Editing a nanobody against a mycobacterial Asp23/Gls24 protein

The target is an Asp23/Gls24 family envelope stress response protein from Mycobacterium, possibly one domain of it: MTDKGPGGEDEKFSRGSTVVHDRVAQRLAVQAALETEHVCPHSSGLDKITGKALPHAQLTVRGNRVRGDVKVAVQWPAPAVQVARNVQRNVVRALSGLAGFDVDDVDVTVAHVSRVSSRRVQ

The starting nanobody, numbered sequentially along its chain, is: EVQLLESGGGLVQPGGSLRLSCAASGRLSIFKIIAWFRQAPGKERELVSEILGRRYIYYADSVKGRFTISRDNSKNTLYLQMNSLKPEDTAVYYCNATRVIDGRPYPYWGQGTLVTVSS

Backbone model:
Amino acid sequence: MTDKGPGGEDEKFSRGSTVVHDRVAQRLAVQAALETEHVCPHSSGLDKITGKALPHAQLTVRGNRVRGDVKVAVQWPAPAVQVARNVQRNVVRALSGLAGFDVDDVDVTVAHVSRVSSRRVQ
Amino acid sequence: EVQLLESGGGLVQPGGSLRLSCAASGRLSIFKIIAWFRQAPGKERELVSEILGRRYIYYADSVKGRFTISRDNSKNTLYLQMNSLKPEDTAVYYCNATRVIDGRPYPYWGQGTLVTVSS
């Protein structure tokens, strides 16, 4: 449950600081997502140009509170729902336990499933 | 300085239940992660369950559906309800909590409580 306590300090956050914190949170989330079993990097030619390579994190930091989404690619065969849950755990753990953010919402979506025959990591 | 003290361990038959408690000497709400770990004889310590922040709860696959983590901030206590216990759940169970001060994580551990599941 999101707490309604003394979270008012996030409204006083400077515009320049907000951009820096957003990038830090996003980079940490991408790293945590990549460390998750069955998650793989993915990009196509257009994705490289548009910056939509996976994992992709769109996170906003206001005060100490973080919200947004993370999109990942998974290596088939994998249970996509379970992988998304594991990514969420790793991302929230990194944001909370390493960086000290208060995580409001982090939604994880499996945006791509790689079906290329893989090495034995089952 | 916060201290964590586990209780509620003991001997129980397979299929039985136990409820572990971890009392904190200060406010439990200051921790970004609160968790239960266990260590069986001859094995490495493993995560059983954790609460990340206020609302994200995760369980090890081996305990899903049988164990429930919860906390009561008014009593500064973390709980682990263990149902349908199996001999492989035999272990010392540890309470663990992490706070972040000035961007640095500080973990705290209890001393453990023994759970034995045996006929």

All structures and binding effects here are computed, not measured, and may be mistaken.

1. Problem: What follows from changing the binder's Tyr58 to Lys in CDR2?

Solution: Predicted binding is greatly reduced. Tyr58 rests against target Arg89 and hydrogen-bonds to its backbone and to Gln88, whereas the mutant has no reliable pose. Lysine gives up the ring and brings positive charge near an arginine, both plausible costs. The starting design remains the running best.

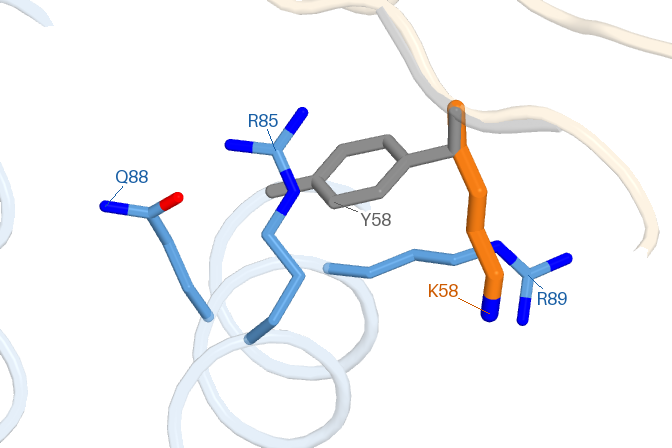
Tyr58 to Lys is overlaid on the earlier pose beside target Arg85, Gln88 and Arg89, with the old side chain gray, the new one orange and the target blue. Dashes in these pictures mark polar contacts in a single prediction; a bond that most other predictions lack is treated as absent in the text.

2. Problem: How does the binder respond to Pro105 to His in CDR3?

Solution: It is much less likely to bind, by the model, and the edit is dropped. Pro105 only grazes target Gly97 and Leu98, too little to explain why the pose becomes uncertain. Proline's rigidity may help shape the loop.

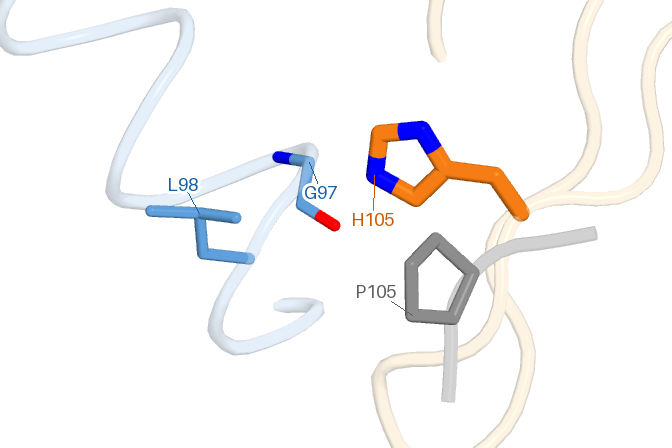
Pro105 to His is shown near target Gly97 and Leu98.

3. Problem: What if binder Lys32 to Ser in CDR1 accompanies Leu52 to Asp and Arg55 to Ile in CDR2?

Solution: The set is predicted to impair binding severely and is discarded. Lys32 and Arg55 form salt bridges with target Asp102 and Asp105 respectively, while Leu52 lies against target Val92 and Arg93. The mutant, which cannot be placed confidently, lacks both positive charges and puts an acid at a hydrophobic contact. No single edit can be blamed.

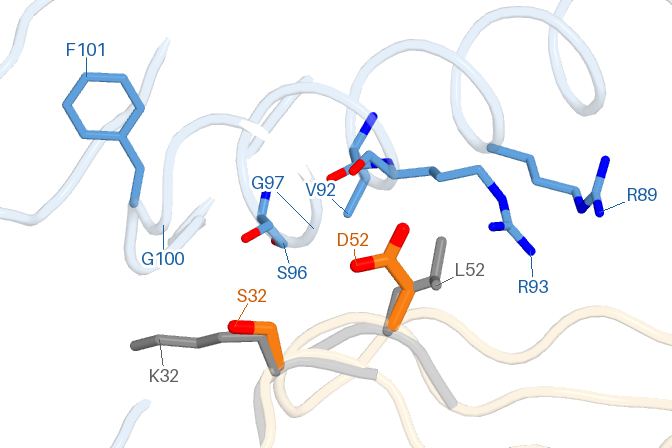
Lys32 to Ser and Leu52 to Asp are overlaid on the earlier pose near target Val92, Arg93, Ser96 and Gly100.

4. Problem: How does the binder fare with Tyr56 to Leu and Tyr58 to Trp in CDR2, plus Gly103 to His in CDR3?

Solution: Predicted binding falls sharply, leaving the running best in place. Tyr56 covers target Gln88, Val92 and Val103 and hydrogen-bonds to the backbone of Val106, while binder Gly103 just brushes target Leu98. No dependable pose emerges. Replacing both tyrosines may spoil the fit, though the edits' effects are inseparable.

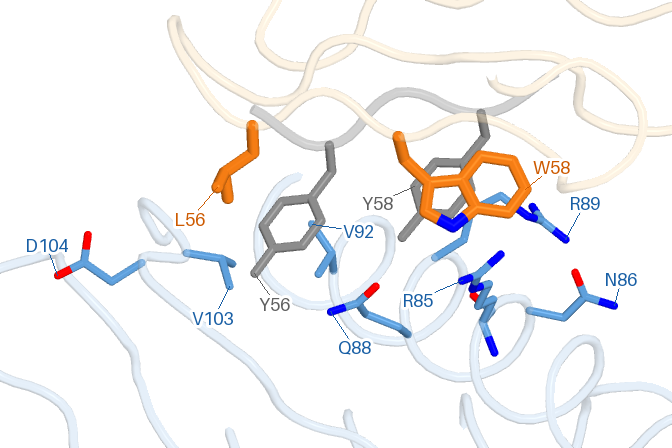
Tyr56 to Leu and Tyr58 to Trp appear with target Gln88, Arg89, Val92 and Val103.

5. Problem: What does binder Pro105 to Leu do?

Solution: It is predicted to impair binding, less severely than histidine, and is not kept. The pose is again uncertain. Since both polar and hydrophobic replacements fare worse, proline's backbone constraint may matter more than its faint contact with target Gly97 and Leu98.

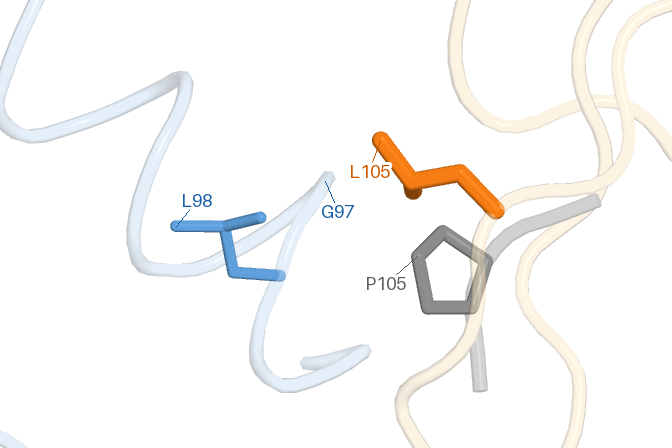
Pro105 to Leu is drawn beside target Gly97 and Leu98.

6. Problem: What comes of Leu52 to Met, Arg54 to Ile and Tyr58 to Ile in the binder's CDR2?

Solution: The model finds this mutant far less likely to bind, so it is set aside. Arg54 has no consistent target contact to lose, but Leu52 and Tyr58 both sit on the target's helix. Changing their shapes could loosen that fit, although without a trustworthy pose the cause stays open.

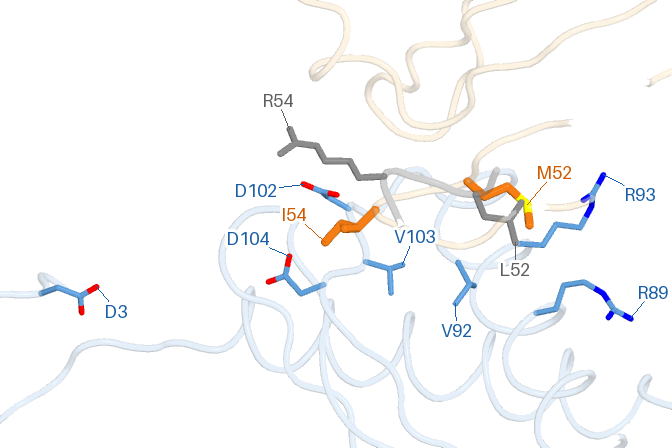
Leu52 to Met and Arg54 to Ile are shown with target Val92, Arg93, Asp102 and Asp104.

7. Problem: What is the effect of binder Leu52 to Ile?

Solution: Predicted binding is improved, and this mutant becomes the running best. Isoleucine touches target Val92 and Arg93 just as leucine does, so the contacts alone do not explain the gain. Branching closer to the backbone may give a snugger fit while keeping the site hydrophobic.

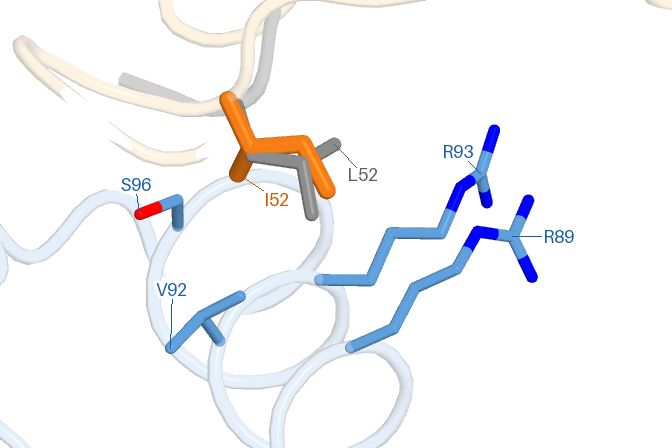
Leu52 to Ile is shown among target Arg89, Val92, Arg93 and Ser96.

8. Problem: What happens with Glu50 to Tyr, Tyr56 to Asn and Tyr58 to Val in the binder's CDR2?

Solution: Predicted binding is heavily reduced, and none of the edits is retained. Glu50 forms salt bridges with target Arg89 and Arg93, and Tyr58 in the running best lies against target Arg85 and Arg89. The mutant finds no convincing pose. Losing the acid, the rings at 56 and 58, or both could be responsible.

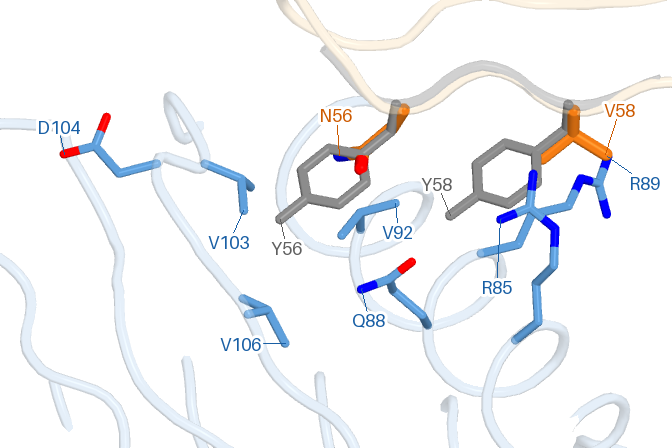
Tyr56 to Asn and Tyr58 to Val are overlaid on the earlier pose near target Gln88, Arg89, Val92 and Val103.

9. Problem: How does binder Thr98 to Ile in CDR3 compare with the running best?

Solution: Predicted binding is essentially unchanged. Threonine makes no lasting target contact, and isoleucine only skims target Arg93 and Gly97, apparently too lightly to matter. The running best keeps Thr98.

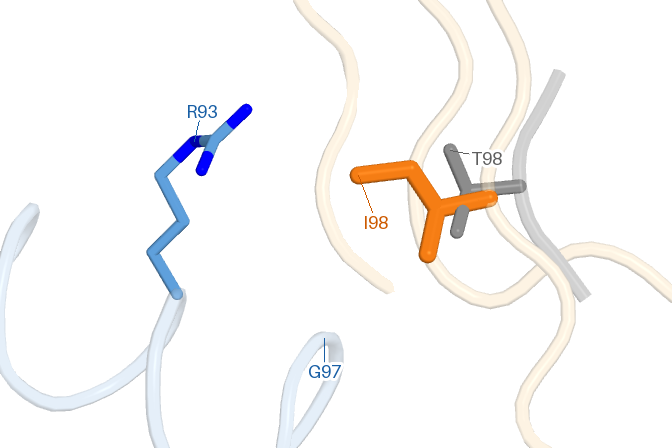
Thr98 to Ile is drawn near target Arg93 and Gly97.

10. Problem: What results from binder Tyr58 to Arg?

Solution: The mutant is much less likely to bind, by the model, and is rejected. Tyrosine's contacts with target Arg85, Gln88 and Arg89 give way to an uncertain pose. As with lysine, a positive side chain probably suits this arginine-rich surface poorly.

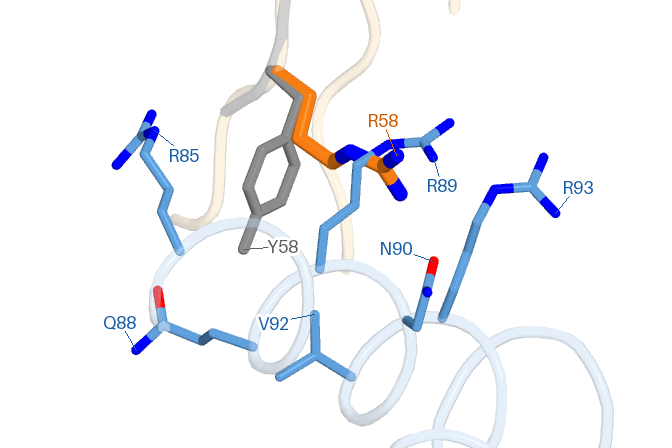
Tyr58 to Arg is overlaid on the earlier pose beside target Arg85, Gln88 and Arg89.

11. Problem: What if binder Ile33 to Val in CDR1 joins Tyr58 to Phe and Thr98 to Ile?

Solution: Together they are predicted to improve binding, and all enter the running best. Phe58 loses tyrosine's hydrogen bonds but still rests on target Arg85 and Arg89 and now reaches Val92. Val33 keeps contact with target Arg93 while losing Gly97, and Ile98 lightly touches both. The ring at 58 thus seems more important than its hydroxyl. Thr98 to Ile makes little difference alone, but the gain cannot be assigned to any one edit.

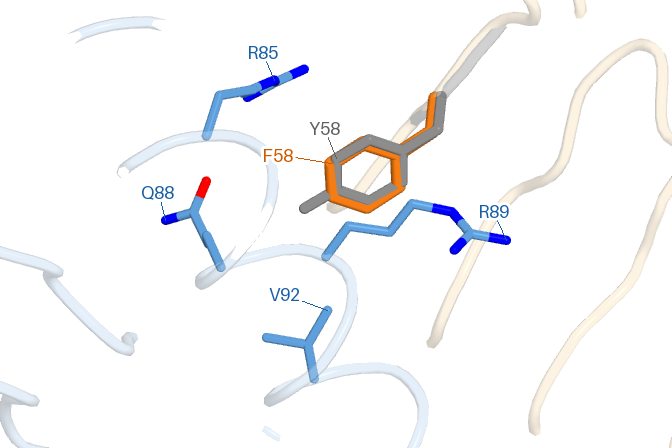
Tyr58 to Phe is shown against target Arg85, Gln88, Arg89 and Val92.

12. Problem: Where does Phe58 to Trp leave the binder?

Solution: Predicted binding is reduced, so Phe58 stays. Tryptophan holds on to target Arg89 but loses Arg85 and Val92, and the backbone hydrogen bond from binder Ile57 to target Arg85 disappears. The double ring may be too bulky to sit flush here.

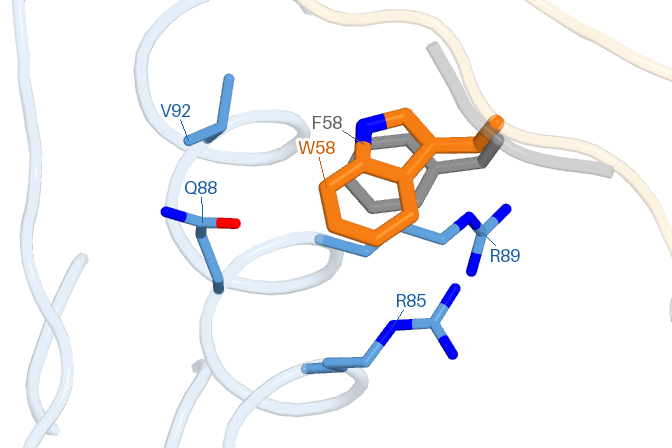
Phe58 to Trp appears beside target Arg85, Gln88, Arg89 and Val92.

13. Problem: What does binder Lys32 to Thr change?

Solution: It is predicted to impair binding greatly and is not adopted. Threonine still touches target Ser96 and Gly100 and hydrogen-bonds to the Ser96 backbone, but lysine's salt bridge to target Asp102 and hydrogen bond to the Gly100 backbone are gone. So is the bond from binder Ile57 to target Arg85. Binder Arg54 now pairs with target Asp102 and binder Val33 meets target Ser96, apparently without compensating. Lysine's reach and charge both seem useful.

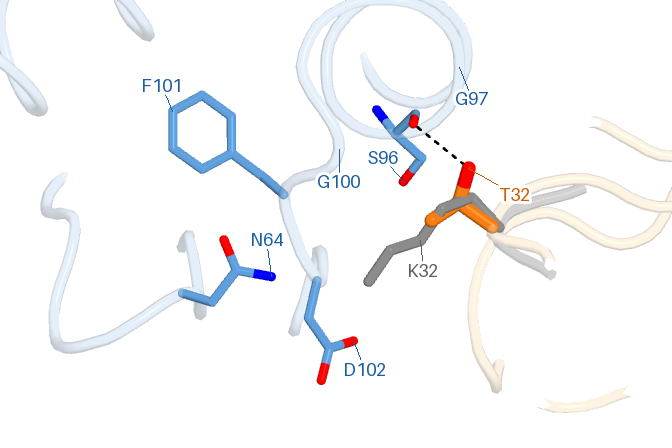
Lys32 to Thr is shown with target Ser96, Gly100 and Asp102.

14. Problem: What is the outcome of binder Gly53 to Ser in CDR2?

Solution: The mutant is more likely to bind, by the model, and takes over as the running best. Glycine scarcely meets target Ser96, whereas serine rests on target Val103 and hydrogen-bonds to its backbone. Binder Arg55 also gains a salt bridge to target Asp104, and binder Tyr56 a hydrogen bond to that residue's backbone. This small polar side chain may help seat CDR2 along the target's loop.

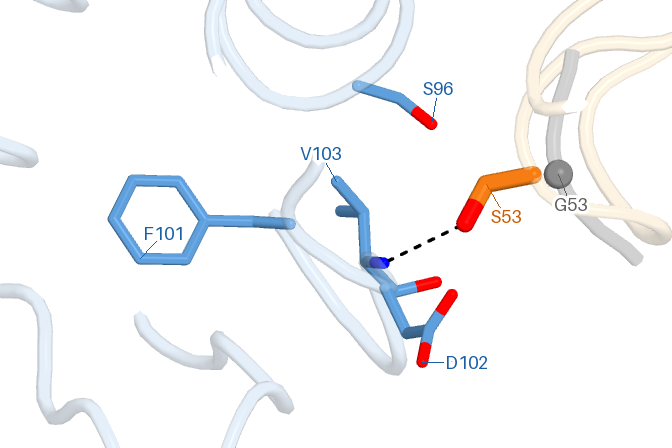
Gly53 to Ser is drawn near target Ser96, Phe101, Asp102 and Val103.

15. Problem: What follows from changing the binder's own Asp102 to Gly in CDR3?

Solution: Predicted binding stays about the same, and the running best stands. Neither residue makes a persistent target contact. The salt bridge between binder Arg55 and target Asp104 is lost, suggesting that this pairing is not decisive by itself.

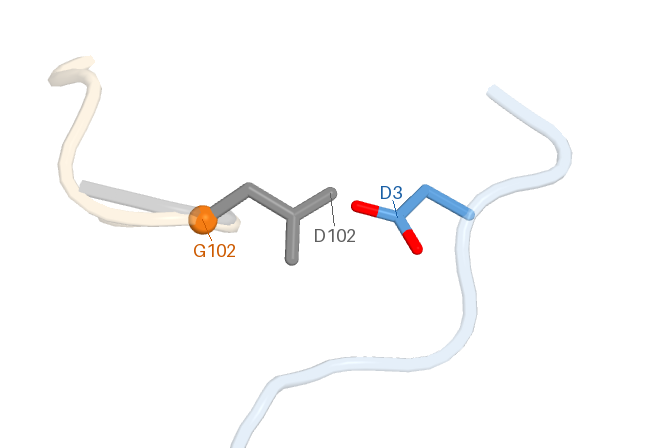
Binder Asp102 to Gly is shown near target Asp3, with the old binder overlaid on the new pose.

The overall best is mutant 14, carrying Ile33 to Val, Leu52 to Ile, Gly53 to Ser, Tyr58 to Phe and Thr98 to Ile. Its interface is confidently modelled, and its predicted binding is far better than the starting design's.

Its sequence is: EVQLLESGGGLVQPGGSLRLSCAASGRLSIFKVIAWFRQAPGKERELVSEIISRRYIFYADSVKGRFTISRDNSKNTLYLQMNSLKPEDTAVYYCNAIRVIDGRPYPYWGQGTLVTVSS

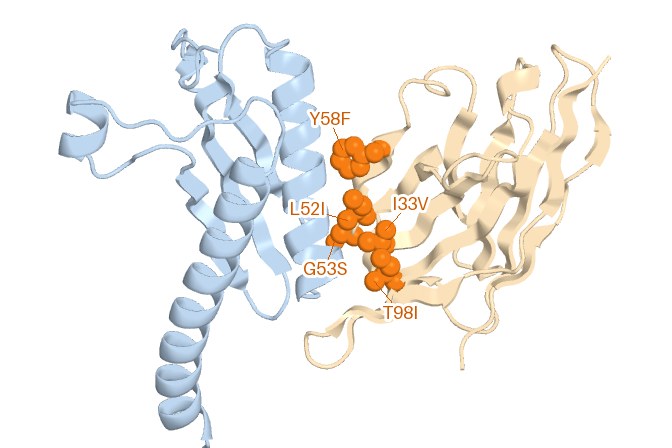
The final complex shows the target in pale blue and the binder in pale orange, with side chains that differ from the start as orange spheres.

The predictions favor a binder that covers the target's helix around Arg85 to Ser96 and the acidic loop after it. Against the helix, they favor a single uncharged aromatic ring at binder position 58 and isoleucine at 52. The best design also retains Glu50, which pairs with target Arg89 and Arg93, and Tyr56, which spans helix and loop, though neither is tested alone.

Along the loop, the predictions favor Lys32 reaching target Asp102 and Ser53 bonding to the backbone of target Val103, with binder Arg54 and Arg55 supplying further positive charge. They argue against positive charge or tryptophan at binder position 58, shortening Lys32 to threonine, and replacing Pro105, despite how little it touches the target.